A cysteine from the redox motif typical of glutaredoxins is the landmark of this binding site. The target is a glutaredoxin domain-containing protein from the Nitrospinae/Tectomicrobia group, and the binder is a 125-residue nanobody. All structures and binding effects here are computed, and confirming them would take experiments.

Target sequence: MPYEIEVYTTNPCPYCLAAKNLLQKRGLQWKEHLVFGGTPEWAAMMKRTSAKTVPQVFVNGQLIGGFPELAAFDKEGKLQKLNI

Starting nanobody: QVQLQESGGGLVQPGGSLRLSCAASGFTFSHYEMSWVRQAPGEGREWVSYINKNGNERYYADSVKGRFTIARDNVKNTLYLLMDSLKSDDTAVYYCARIRIDEEEYGVRIEFDVWGQGTQVTVSS

Predicted starting complex, target first:
Amino acid sequence: MPYEIEVYTTNPCPYCLAAKNLLQKRGLQWKEHLVFGGTPEWAAMMKRTSAKTVPQVFVNGQLIGGFPELAAFDKEGKLQKLNI
Amino acid sequence: QVQLQESGGGLVQPGGSLRLSCAASGFTFSHYEMSWVRQAPGEGREWVSYINKNGNERYYADSVKGRFTIARDNVKNTLYLLMDSLKSDDTAVYYCARIRIDEEEYGVRIEFDVWGQGTQVTVSS
């Protein structure tokens, strides 16, 4: 397995869509955790990030953050490196 | 002014049933998603069930799936939890909680922003 990406999202959420579109643009796959208030996915996100917001992105188990952090990670070329 | 008030708890034998109610006041109930959360003695809070604004999407923790049913009545401003086939592990204080969802600059914030006082459910033989 060359990489693992997890994204916590909800609906509606424009920046969750933006995060997924960025990953798709780079040809990457991800596991999506759909979050509603109180669900196991919400509880897991809270524990793993200490955040109350979506989106939240993990790459290889490491927290990247929300959309601005993912975009910065991408500008550094780090998403493209995952497909090598 | 904004309040959630649970009722309907009590002592019940294993295999028994209870219906919990949560009366909402001071806000437009139909505009909010809701959850039930429980807390056993000496334990953290455990999410039990979720229901969306109009009641047509419902989710349950694995520990209660098939035994509990969440429902809401947006005319009476009341949330319900119908509990069947109760087990000793279900002993807890049960809370209803209002879910606040806010758009933020780069995402969506989700939190429980109003809690009731809780109602005790005790399952013992």
């Amino acid at each position: 397995m060359p990489y693992e990406i997890e994204v916590y999202t909800t609906n509606p959420c424009p920046y969750c869509l933006a995060a997924k579109n960025l990953l798709q643009k780079r040809g990457l796959q991800w596991k999506e955790h759909l979050v509603f208030g109180g669900t196991p996915e919400w509880a897991a996100m809270m524990k793993r990030t200490s955040a109350k917001t979506v989106p939240q992105v993990f790459v290889n188990g490491q927290l990247i953050g929300g959309f601005p952090e993912l975009a910065a990670f991408d500008k550094e070329g780090k998403l493209q490196k995952l497909n090598i | 002014q904004v309040q959630l008030q649970e009722s309907g708890g009590g002592l019940v034998q294993p295999g028994g049933s209870l219906r919990l109610s949560c009366a909402a006041s001071g806000f437009t109930f139909s505009h909010y998603e809701m959850s039930w959360v429980r807390q056993a003695p000496g334990e953290g809070r455990e999410w039990v069930s979720y229901i969306n604004k109009n009641g047509n999407e419902r989710y349950y923790a694995d520990s209660v799936k098939g035994r509990f049913t969440i429902a809401r009545d947006n005319v009476k401003n009341t949330l319900y939890l119908l509990m069947d086939s109760l087990k000793s592990d279900d002993t807890a204080v049960y809370y209803c909680a209002r879910i606040r969802i806010d758009e933020e600059e780069y995402g969506v914030r989700i939190e429980f922003d109003v809690w009731g006082q809780g109602t005790q459910v005790t399952v013992s033989s």

Numbering runs sequentially along each chain and follows no antibody scheme. In the starting model, the binder's CDR3 runs from the target's helical residues Tyr15 and Pro68, past Cys13 and along the Lys52 to Val54 loop, to Trp42. The target's Phe36 to Pro40 stretch meets all three CDRs and the binder's framework Trp47. Each mutant is made from the running best, initially this design.

The V108Q mutant is predicted to bind the target worse. In CDR3, Val108 rests against the target's Thr10 and Cys13 and shares a backbone hydrogen bond with Val54. Glutamine gives no reliable pose, so a poor fit for its long, polar side chain is only an inference.

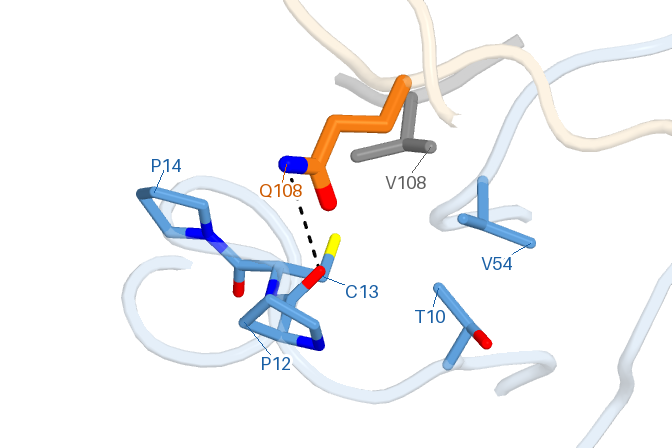
V108Q beside target Thr10, Cys13 and Val54, with the old side chain gray, the new one orange and target residues blue. Throughout, dashed lines are the polar contacts of just the one model drawn; the discussion ignores those that don't recur across predictions.

In this binder, Y106G reduces predicted binding. The CDR3 ring of Tyr106 lies against the target's Tyr15 and Pro68, both natural partners for an aromatic face. Glycine removes the ring and may loosen the loop, and the mutant cannot be placed with confidence.

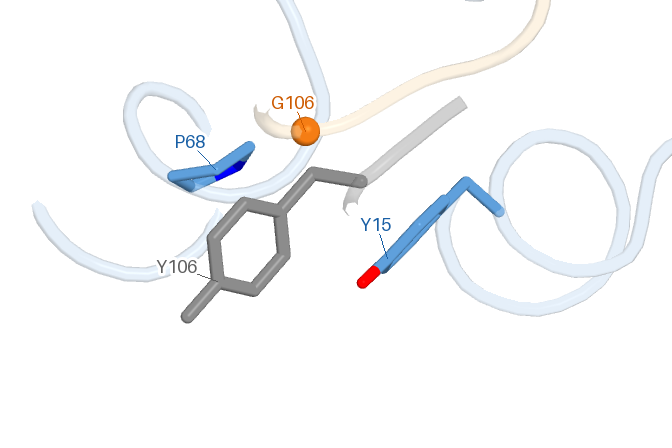
Y106G with target Tyr15 and Pro68.

Following Y106V, the target is expected to be bound worse than by the running best. Again no dependable pose emerges. Valine is hydrophobic but short and branched, so it probably cannot span the target's Tyr15 and Pro68 as a flat ring does.

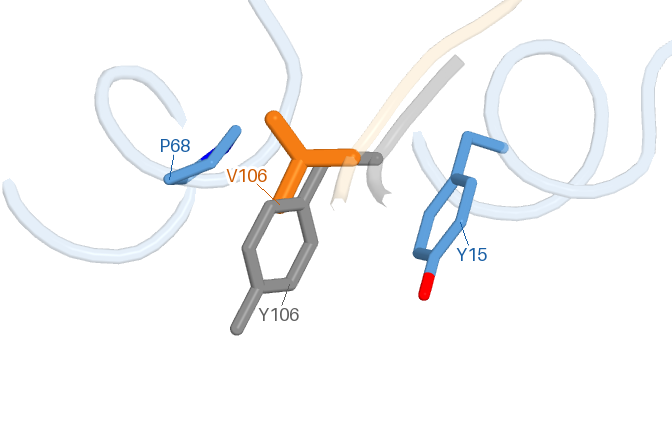
Y106V with target Tyr15 and Pro68.

The takeaway for G107S is that predicted binding improves. Gly107 in CDR3 only grazes the target's Tyr15, Val54 and Pro55, whereas serine settles against Thr53. The gain may come from that contact or from a less flexible backbone. G107S is carried forward.

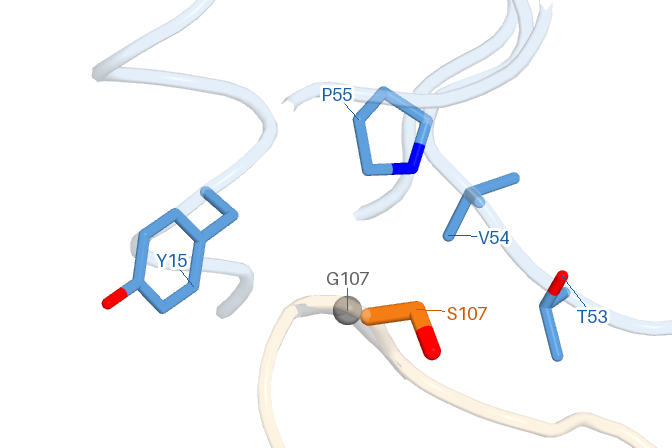
G107S among target Tyr15, Thr53, Val54 and Pro55.

The Y106F mutant is modelled to bind about as well as the running best. Phenylalanine keeps the contacts with the target's Tyr15 and Pro68, suggesting that the ring matters more than the hydroxyl in this background. Tyrosine stays.

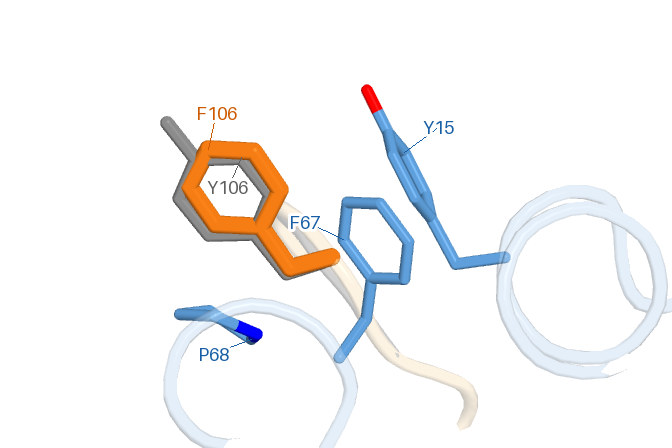
Y106F with target Tyr15, Phe67 and Pro68.

In this binder, E104L boosts predicted binding. Both glutamate and leucine at this CDR3 position merely brush the target's Thr53, so direct contact does not explain it. The binder's Arg109 does gain packing against target Lys52, which hints at an indirect effect on the loop. E104L joins G107S in the running best.

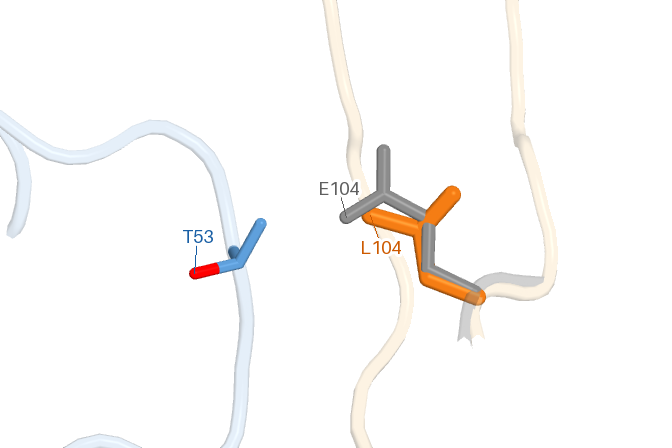
E104L near target Thr53.

Following Y59A, predicted binding is far weaker than for the running best. Tyr59 in CDR2 leans on the target's Phe36, while alanine makes only a glancing contact with Thr39. Losing the aromatic pairing is the likely cost, and the binder's Tyr50, the other partner of Phe36, apparently cannot compensate.

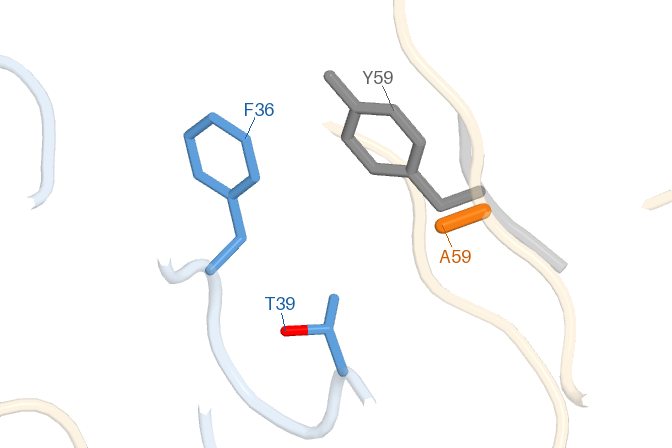
Y59A with target Phe36 and Thr39.

For I110L, computed binding deteriorates sharply. Ile110 in CDR3 fits against the target's Thr10 and Trp42, and its backbone hydrogen-bonds to Trp42 and to the backbone of Lys52. Leucine loses the Thr10 contact and the bond to Trp42. Moving a single methyl branch seems enough to disturb the fit.

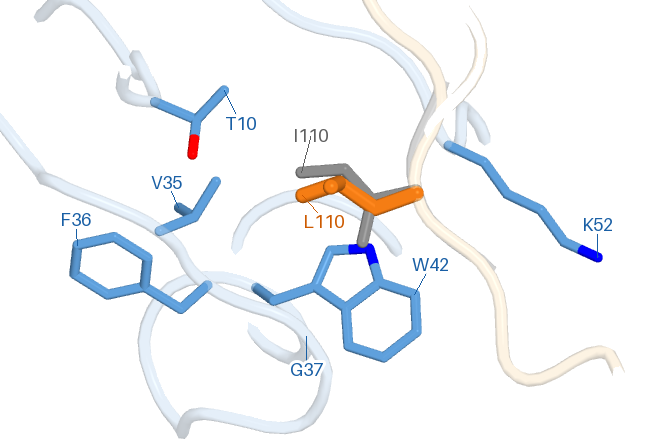
I110L among target Thr10, Trp42 and Lys52.

The R109G mutant is predicted to bind far worse. Arg109 in CDR3 lies along the target's Lys52 and Thr53, and glycine yields no trustworthy pose. The mutation plausibly removes packing surface while loosening the backbone between two hydrogen-bonded neighbours, the binder's Val108 and Ile110.

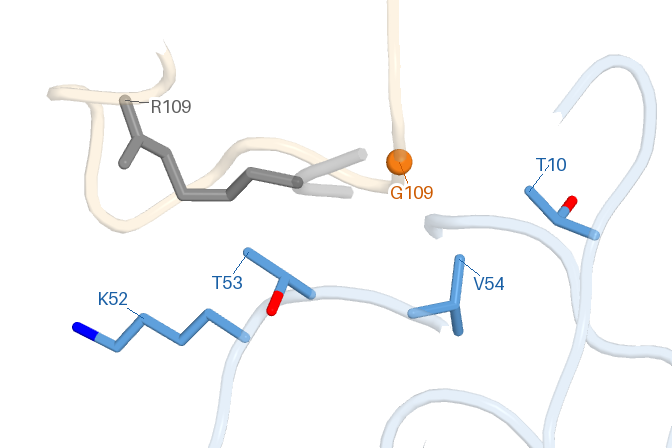
R109G with target Lys52, Thr53 and Val54.

In this binder, S35T greatly reduces predicted binding. Ser35 in CDR1 hydrogen-bonds to the backbone of the target's Gly37. Threonine also carries a hydroxyl, but its extra methyl may crowd this close approach. The mutant's pose is too uncertain to confirm that.

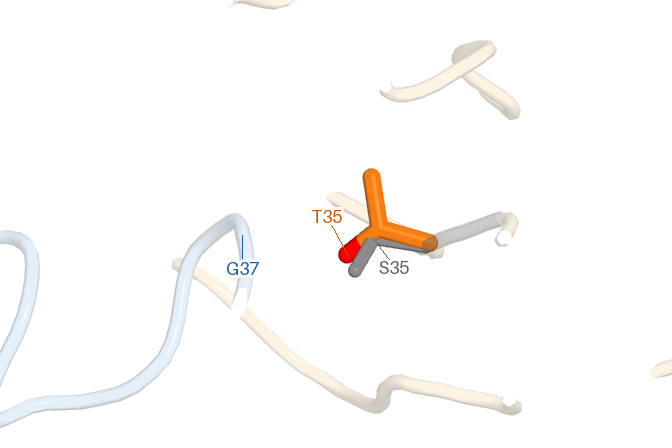
S35T near target Gly37, with the mutant laid onto the earlier design's pose.

Following Y106F, now on the E104L/G107S background, the target is expected to be bound worse than by the running best. The ring still meets the target's Tyr15 and Pro68, so the contacts do not explain why a previously neutral mutation now carries a cost. The value of the hydroxyl may depend on the surrounding loop.

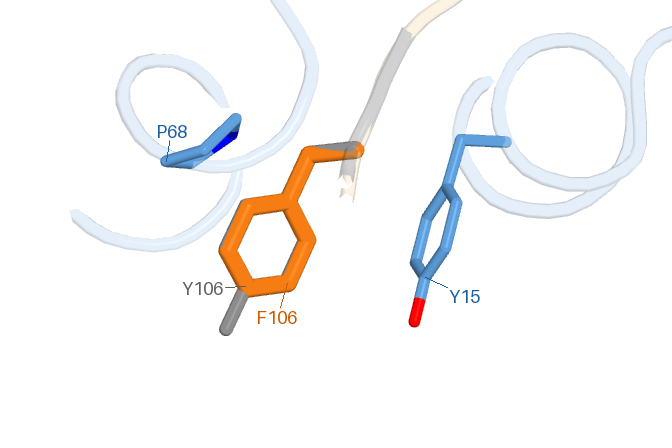
Y106F with target Tyr15 and Pro68.

The takeaway for R109H is that modelled binding deteriorates badly. Histidine keeps contact with the target's Thr53 but loses Lys52, and the binder's Ile110 loses its backbone hydrogen bond to target Trp42. Together with the glycine result, this suggests that arginine's long side chain helps seat the whole segment.

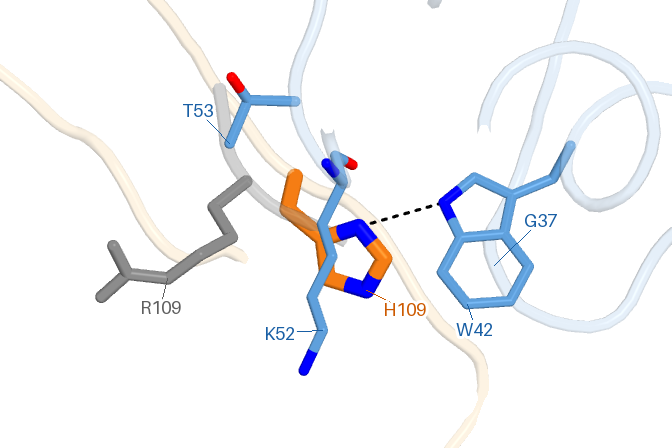
R109H with target Trp42, Lys52 and Thr53.

The F112L mutant is predicted to bind the target better. In the running best, Phe112 of CDR3 covers the target's Gly37, Gly38 and Trp42, and leucine keeps these partners. Next door, the binder's Glu111 gains packing against its salt-bridge partner, target Lys52. The smaller side chain may let the loop settle more closely. F112L is carried forward.

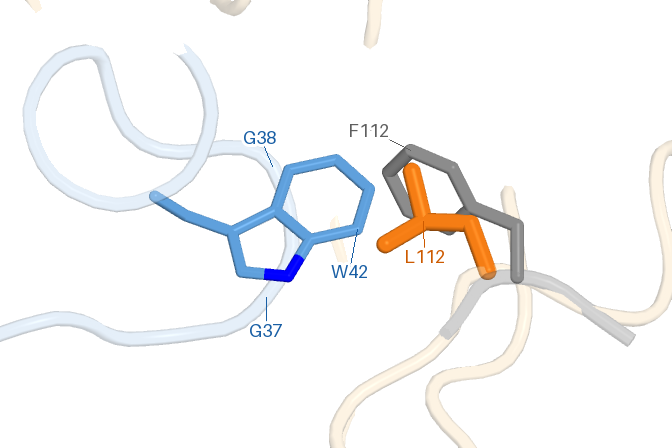
F112L with target Gly37, Gly38 and Trp42.

In this binder, I110M severely reduces predicted binding. Methionine reaches the target's Phe36 and Gly37 as well as Thr10 and Trp42, but the backbone hydrogen bonds to Trp42 and Lys52 disappear. The binder's Ser35 also loses its bond to Gly37, and its Trp47 comes away from target Gly38 and Pro40. New packing, including binder Ile101 against target Pro12, seems a poor exchange for those anchors.

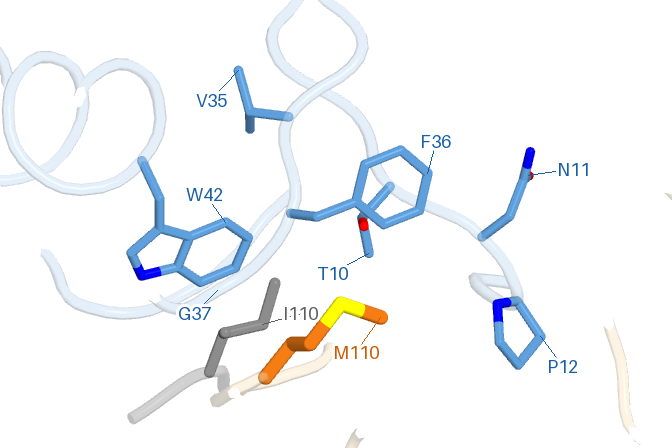
I110M among target Thr10, Pro12, Phe36, Gly37 and Trp42.

Following E105M, the target is expected to be bound about as well as by the running best. Either side chain at this CDR3 position scarcely reaches the target's Tyr15, so the added hydrophobic surface probably has little to work with. Glutamate stays.

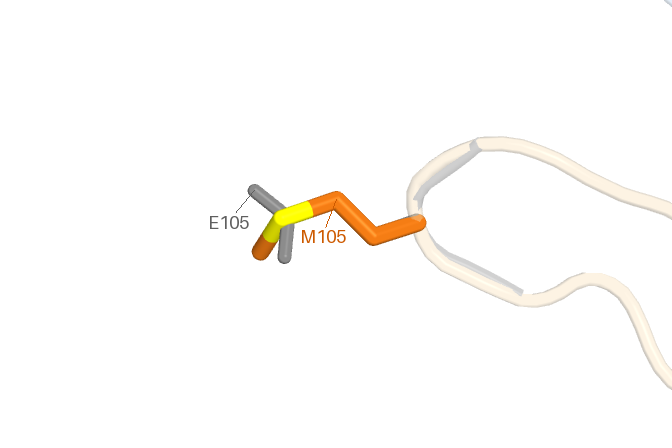
E105M, with no target residue close enough to be drawn.

For I110L, retried with F112L in place, predicted binding deteriorates. This time leucine retains the backbone hydrogen bonds and the contacts with the target's Thr10 and Trp42, and adds Val35 and Phe36. However, the binder's Glu111 loses its packing against target Lys52. The preserved bonds may explain why the penalty is milder than before.

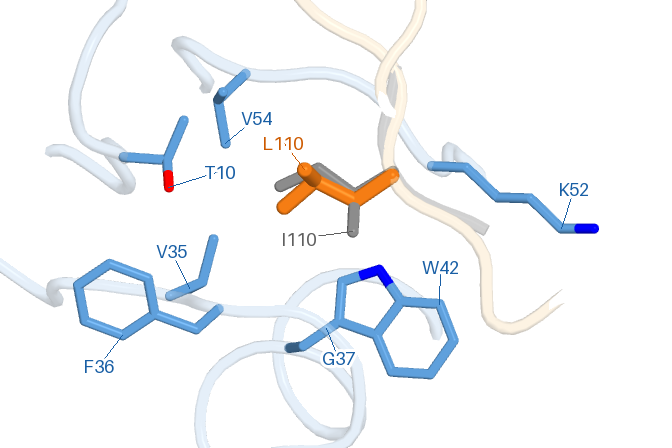
I110L among target Thr10, Val35, Phe36, Trp42 and Lys52.

The V108T mutant is computed to bind about the same. Threonine gives up valine's packing against the target's Thr10 and Cys13 but keeps the backbone hydrogen bond with Val54. That bond may matter more than the side-chain contacts. Valine stays.

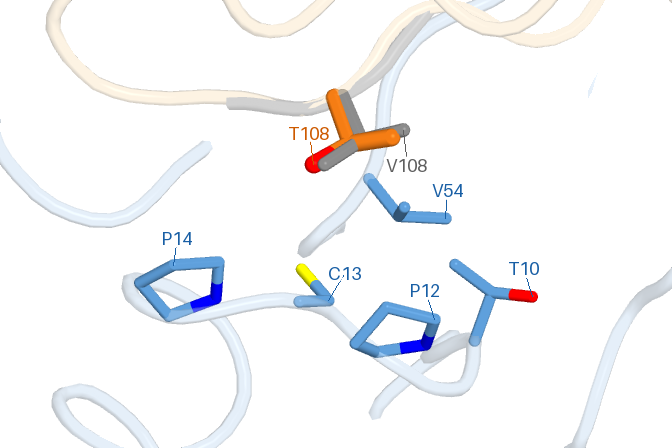
V108T with target Thr10, Cys13 and Val54.

In this binder, S107Y leaves predicted binding essentially unaltered. Tyrosine meets the target's Thr53 just as serine does, and its ring finds no further partner. Having a side chain here seems to count for more than its size. Serine stays.

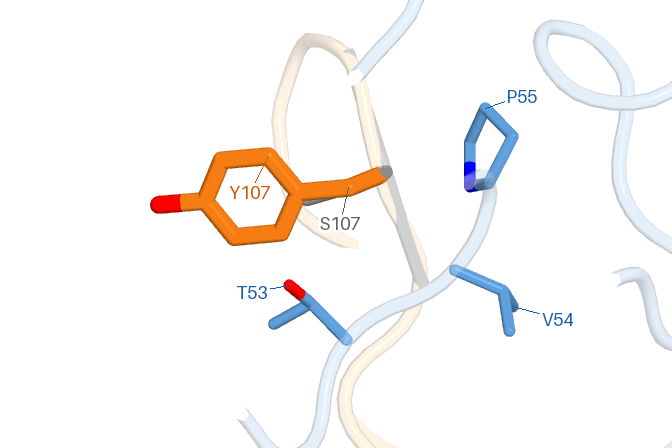
S107Y with target Thr53, Val54 and Pro55.

Following V108M, modelled binding roughly matches the running best. Methionine loses the target's Thr10 but retains Cys13 and the backbone bond with Val54. Length alone is therefore unlikely to explain the glutamine result, and the polar amide is a better suspect. The mutation is not kept.

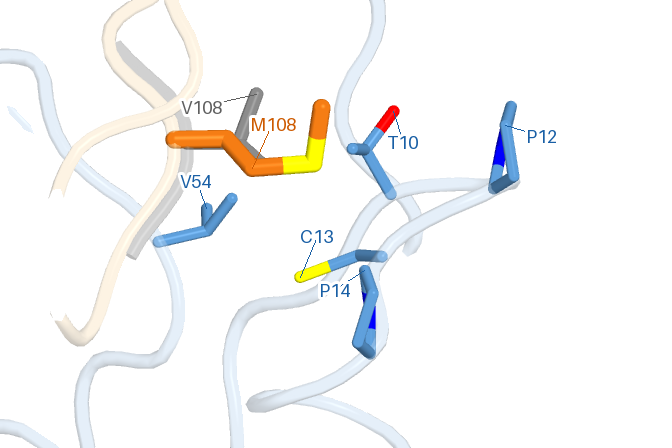
V108M with target Thr10, Cys13 and Val54.

The overall best design is E104L/G107S/F112L. It is predicted to bind far better than the starting nanobody, and its interface is modelled with confidence.

Final sequence: QVQLQESGGGLVQPGGSLRLSCAASGFTFSHYEMSWVRQAPGEGREWVSYINKNGNERYYADSVKGRFTIARDNVKNTLYLLMDSLKSDDTAVYYCARIRIDELEYSVRIELDVWGQGTQVTVSS

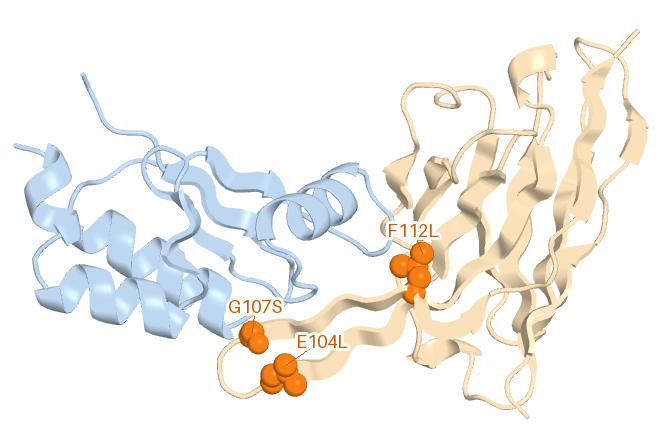
The whole final complex, with the target pale blue, the binder pale orange and the E104L/G107S/F112L side chains as orange spheres.

Against this target, the predictions favor a CDR3 whose backbone pairs with the target's Val54 and Lys52 through binder positions 108 and 110. Position 110 prefers isoleucine against target Thr10 and Trp42, and position 109 prefers arginine along Lys52 and Thr53, with the binder's Glu111 supplying a salt bridge to Lys52. Position 108 is more forgiving and accepts valine, threonine or methionine. Rings suit the target's own rings, with the binder's Tyr106 on Tyr15 and Pro68 and its Tyr59 on Phe36.

Around the target's Gly37, the models favor serine at binder position 35 and leucine over phenylalanine at 112. They also prefer serine or tyrosine to glycine at 107, and leucine to glutamate at 104, perhaps for indirect reasons. The binder changes to avoid are removing the rings at 59 or 106, shortening Arg109, placing glutamine at 108, and seemingly conservative swaps at Ser35 or Ile110, where even a small change of shape carries a predicted cost.